Interviewer: We start with an antibody Fv against a bilaterian dynein light chain.

The target sequence: MAAYNKAVIKSVDLSDVMQQDAVDVAKEAVSRNVIERDIATYIKAEFDLKYSHTWHCVAGQNHGNYFTYEARHFIHFMLGHLSLLLFKAG

The starting design: VH: EVQLVESGGGLVQPGGSLRLSCAASGFSLRYQATHWVRQAPGKGLEWVASIRMRSGRTSYADSVKGRFTISADTSKNTAYLQMNSLRAEDTAVYYCARELLVFDVEGRTIISLLYWGQGTLVTVSS VL: DIQMTQSPSSLSASVGDRVTITCRASQSIISSVAWYQQKPGKAPKLLIYSTDTLESGVPSRFSGSRSGTDFTLTISSLQPEDFATYYCQQGRSYPPLTFGQGTKVEIK

How does it sit?

Designer: All structures here are computer models, and the effects on binding are predictions from scoring their interfaces. Numbering is sequential along each chain, and heavy and light always mean the antibody's chains.

Heavy CDR-H3 runs along a target strand. Heavy L101 and F103 make backbone hydrogen bonds with target I9 and A7, and the F103 ring packs against I9 and helix residues Q20 and V23. Heavy R30 and R54 form salt bridges with target D13, as heavy R57 does with D16. Light Y49 rests on target V8, and light D52 pairs with K6. This is our first baseline.

Interviewer: What happens with heavy R54Y/F103S/G107N?

Designer: It ranks far worse, with no reliable placement on the target. Tyrosine gives up the charge facing target D13, and serine removes the ring between strand and helix. Either could matter, as could crowding at heavy 107, near target Q20 and K27.

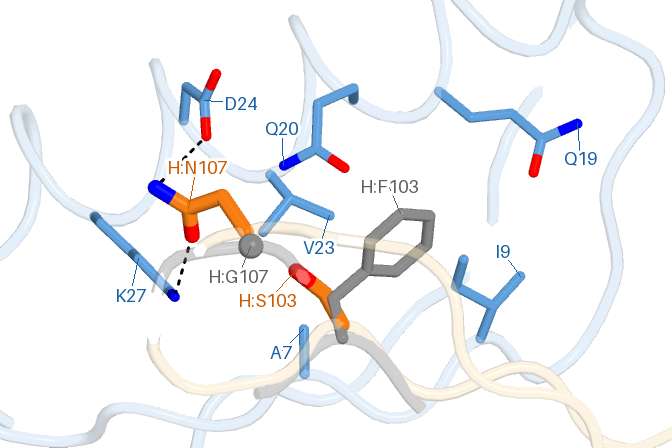
Heavy F103S/G107N near target I9, Q20, V23 and K27, with old side chains gray, new ones orange and target residues blue. The close-ups each come from a single predicted structure, whose polar contacts are dashed; some don't hold up in repeat predictions, and the text doesn't count them.

Interviewer: And heavy V102L with light Y49T?

Designer: Also far worse, and the model cannot settle on a pose. Both original residues pack against target V8. Enlarging one and shrinking the other may spoil that fit.

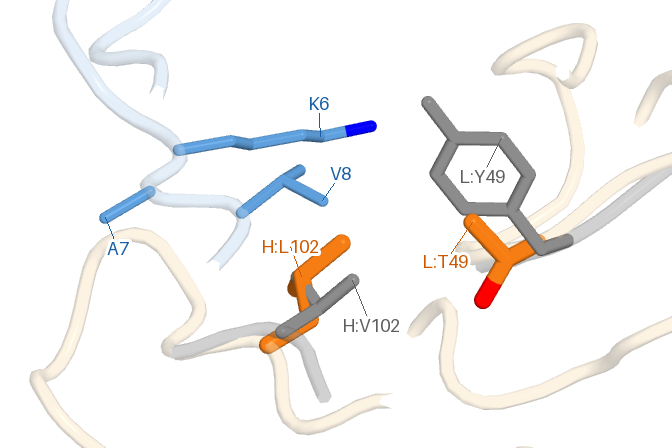
Heavy V102L and light Y49T beside target K6, A7 and V8.

Interviewer: How about heavy Q32F/L101V/G107P?

Designer: This candidate ranks much worse, again without a dependable pose. Phenylalanine cannot make heavy Q32's hydrogen bond to the target K10 backbone, valine changes the shape against I9, and proline constrains the loop. Their effects cannot be separated.

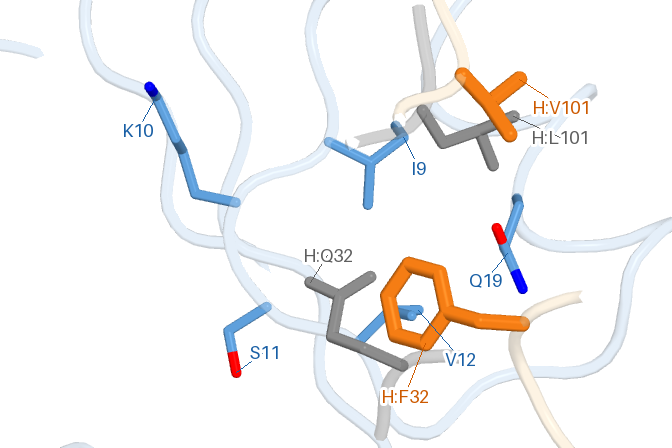
Heavy L101V/Q32F along target I9 to V12.

Interviewer: What does heavy R52K/L101T do?

Designer: It ranks better and becomes the baseline. Heavy R52 only grazes target D16, whereas lysine forms a salt bridge there and heavy R57 loses its own. Heavy T101 keeps the backbone bond and packing with target I9, and heavy F103 adds contact with Q19. Lysine may suit the distance to D16, and threonine favors strand geometry, but either could account for the gain.

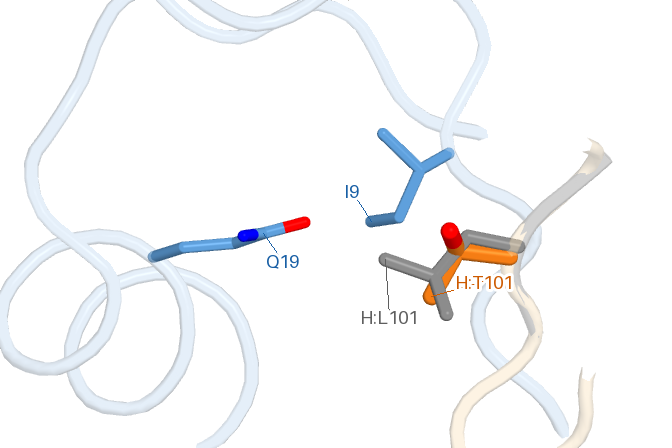
Heavy L101T near target I9 and Q19.

Interviewer: Then heavy R30Y/K52R/F103Y?

Designer: That ranks worse. Heavy 30 loses its salt bridge with target D13, and heavy Y103 keeps most of its packing but lets go of Q19. Heavy R52 does pair with D16 here, so the lost D13 pairing or the added hydroxyl at 103 may be the cost.

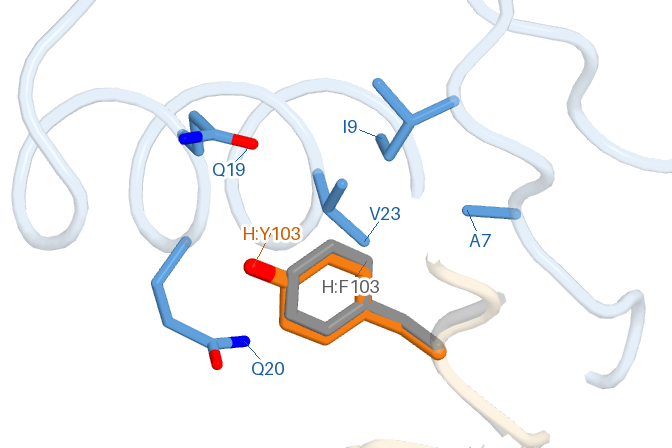
Heavy F103Y among target I9, Q19, Q20 and V23.

Interviewer: Where does heavy Y31Q/M53A land?

Designer: It ranks better, so both substitutions carry forward. Heavy Y31 packs on target V12, D13 and F74, while glutamine keeps only V12. Heavy 53 has no lasting contact either way. Heavy V105 gains target Y4 and heavy R54 loses packing on D13, but the contacts don't explain the improvement.

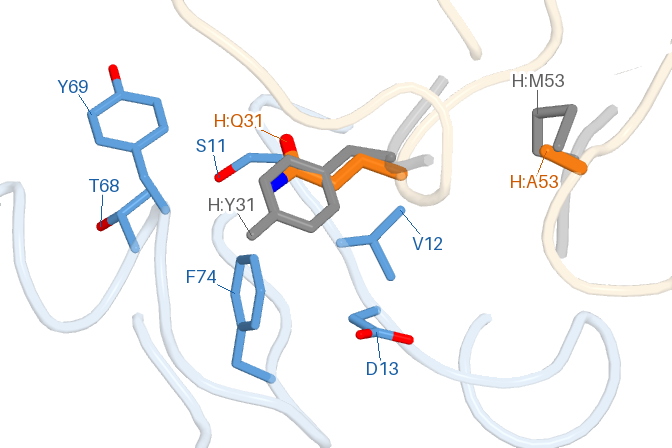
Heavy Y31Q/M53A, shown with target V12, D13 and F74.

Interviewer: And heavy T101S/F103L?

Designer: Far worse than the baseline. Both backbone bonds survive, but serine, lacking threonine's methyl, stops packing on target I9. Leucine touches the same residues as phenylalanine, though it may fill the space less well.

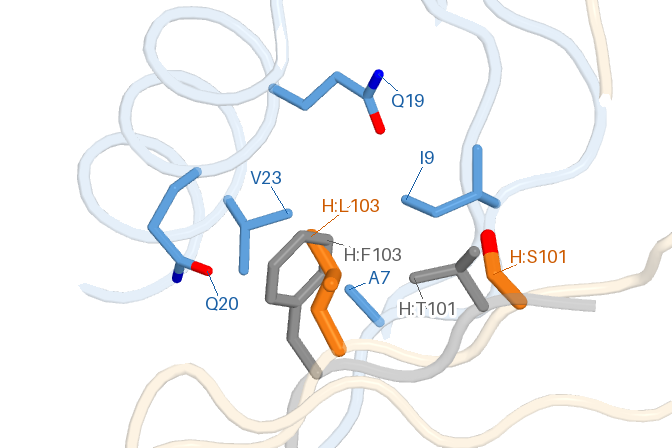
Heavy T101S/F103L facing target A7, I9, Q20 and V23.

Interviewer: What about heavy R57G with light S50H?

Designer: The pair ranks worse. Heavy 57 has no stable contact before or after. Light H50 still packs on target K6 but loses serine's hydrogen bonds to it, and light D52 loses its salt bridge. The larger ring may disturb that polar arrangement.

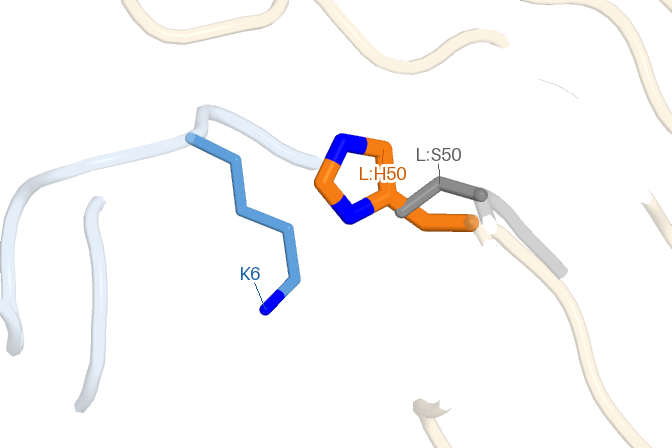
Light S50H next to target K6.

Interviewer: How does heavy R57P/F103L fare?

Designer: It ranks much worse. Heavy L103 keeps its backbone bond and packing on target V23, but loses I9 and Q20. That again suggests a need for the ring, although proline, which makes no steady contact, could also distort CDR-H2.

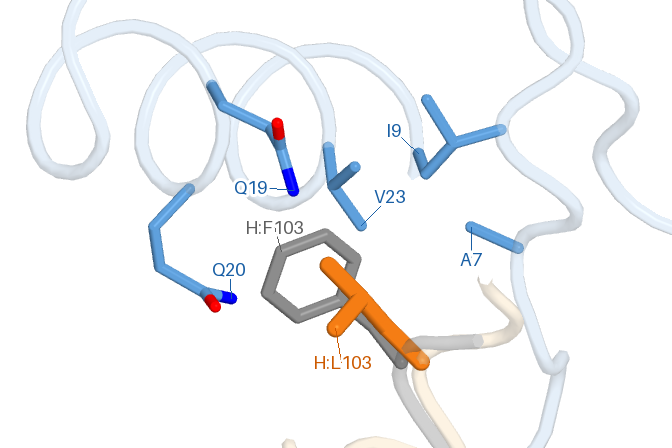
Heavy F103L with target I9, Q20 and V23.

Interviewer: Take heavy G26Y/R30Q/K52F/L100F.

Designer: The ranking is far worse, and no trustworthy pose emerges. The charges facing target D13 and D16 disappear from heavy 30 and 52, while rings arrive at heavy 26 and 100, which only brush Y69 and the strand. Lost charge pairing is a plausible cause, as is crowding.

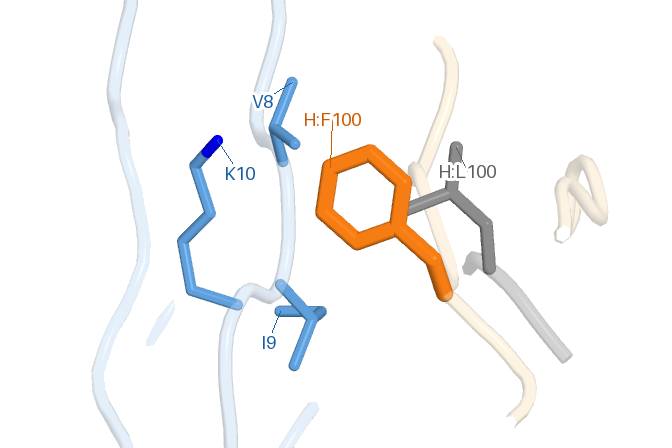
Heavy L100F beside target V8, I9 and K10.

Interviewer: And heavy T101M/V102F/G107S with light T53E?

Designer: It ranks far worse. Heavy S107 gains a hydrogen bond to target K27, and light 53 trades a hydrogen bond to K6 for a salt bridge. Heavy M101 keeps I9, while heavy F102 keeps V8 but loses K6. Perhaps these bulkier side chains fit the strand poorly enough to outweigh the polar gains.

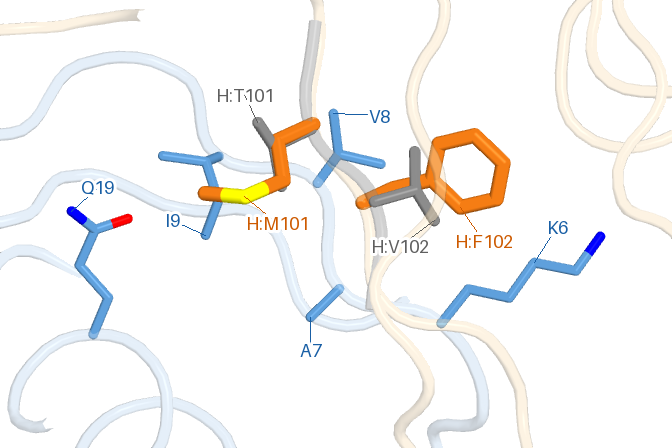
Heavy T101M/V102F along target K6 to I9.

Interviewer: What comes of heavy G26F/R98Q?

Designer: It ranks about level, and the baseline stays. Heavy 26 only skims target Y69 with either residue, and heavy 98 loses a marginal contact with K10. Both appear peripheral.

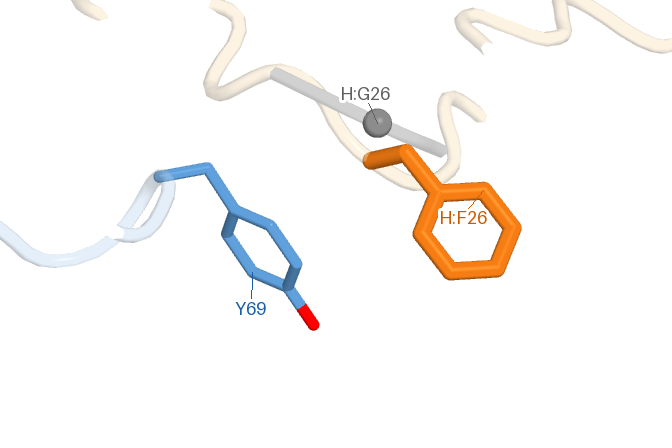
Heavy G26F near target Y69.

Interviewer: And heavy Q31G/K52Y/R98Q?

Designer: This one ranks much worse. Glycine gives up most of the packing on target V12, and tyrosine loses the salt bridge to D16. Since heavy R98Q appears in the previous, level candidate, those losses are the likelier causes.

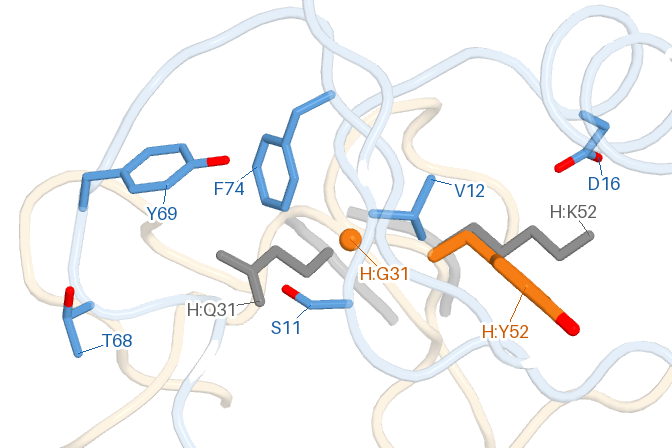
Heavy Q31G/K52Y with target V12 and D16.

Interviewer: What about light Y49R/D52N?

Designer: Far worse, with the pose left uncertain. The ring on target V8 and the acid paired with K6 both go. Arginine also brings positive charge near that lysine, which is probably unfavorable.

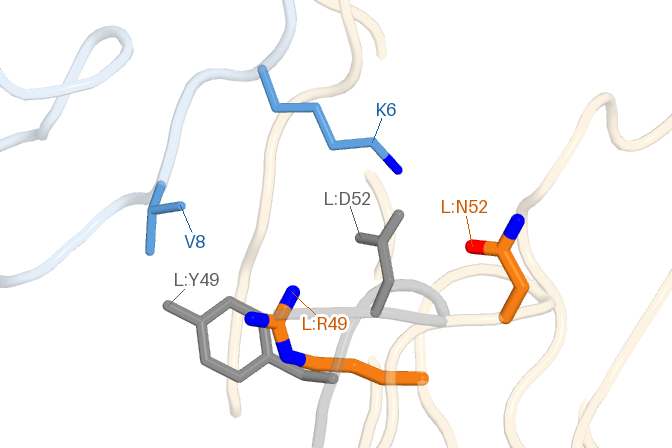
Light Y49R/D52N beside target K6 and V8.

Interviewer: Next, heavy Q32H/G107S with light S31E?

Designer: It ranks better and takes over as the baseline. Heavy 32 goes from glancing contacts to packing on target S11. Heavy S107 hydrogen-bonds to helix residues D24 and K27 and, through backbone, Q20, although heavy V105 loses its bond to K27. Light E31 makes no steady contact. A small hydroxyl seems suited to this polar helix face, but the same serine appears in a far worse candidate, so it guarantees nothing.

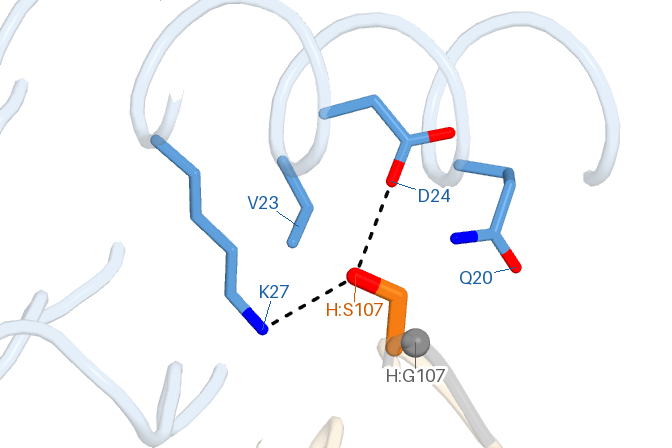
Heavy G107S against target Q20, D24 and K27.

Interviewer: And heavy K52Y/R54K?

Designer: It ranks far worse and yields no convincing pose. Tyrosine removes the charge facing target D16. Lysine stays positive but may not reproduce heavy R54's packing on D13 and L14 or its salt bridge.

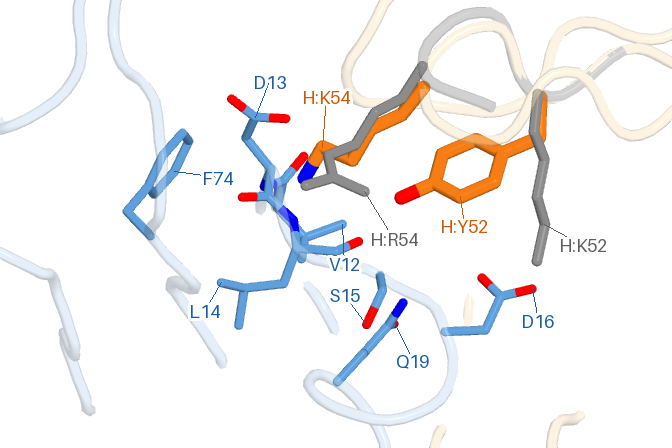
Heavy K52Y/R54K laid onto the earlier design's pose, near target D13, L14 and D16.

Interviewer: How about heavy R57K/E99G/T109P with light T51A?

Designer: That ranks better and becomes the baseline. None of the original residues holds a steady contact. Heavy K57 now just reaches target D16, and heavy P109 grazes Q20. Light E31 gains packing on K6, while heavy S107 loses its bond to D24. Loop shape may matter, since the contacts explain little.

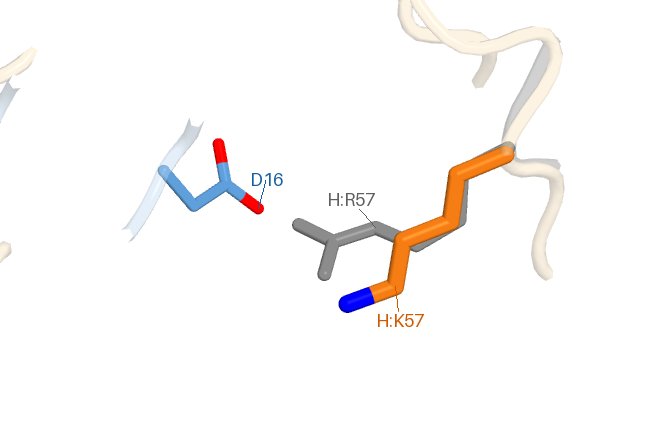
Heavy R57K near target D16.

Interviewer: Which design is best overall?

Designer: That last one, which ranks far better than the start and has a confidently predicted interface. It carries heavy Y31Q/Q32H/R52K/M53A/R57K/E99G/L101T/G107S/T109P and light S31E/T51A.

Its sequence: VH: EVQLVESGGGLVQPGGSLRLSCAASGFSLRQHATHWVRQAPGKGLEWVASIKARSGKTSYADSVKGRFTISADTSKNTAYLQMNSLRAEDTAVYYCARGLTVFDVESRPIISLLYWGQGTLVTVSS VL: DIQMTQSPSSLSASVGDRVTITCRASQSIIESVAWYQQKPGKAPKLLIYSADTLESGVPSRFSGSRSGTDFTLTISSLQPEDFATYYCQQGRSYPPLTFGQGTKVEIK

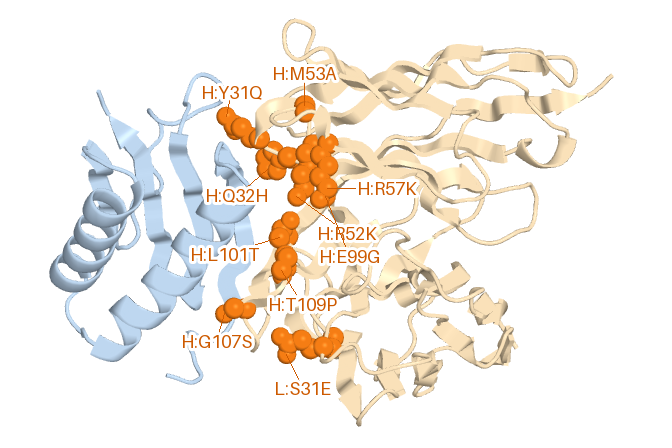
The final complex, with the target pale blue, the binder pale orange and side chains that differ from the start as orange spheres.

Interviewer: So what does this target want from a binder?

Designer: The predictions favor a CDR-H3 that pairs its backbone with target A7 and I9, with compact threonine and valine at heavy 101 and 102 and phenylalanine at 103, between strand and helix. They favor positive residues at heavy 30, 52 and 54 for target D13 and D16. Around target K6 they favor light E31 and D52, both salt-bridged to it in the final model, and small, polar light S50. Heavy Q31, H32 and S107 supply polar side chains at the edges, and light Y49 is worth keeping.

Candidates rank worse when they replace heavy F103, enlarge heavy 102, put a ring at heavy 52 or strip those charges. Because the substitutions always come in groups, each single-position preference remains an inference.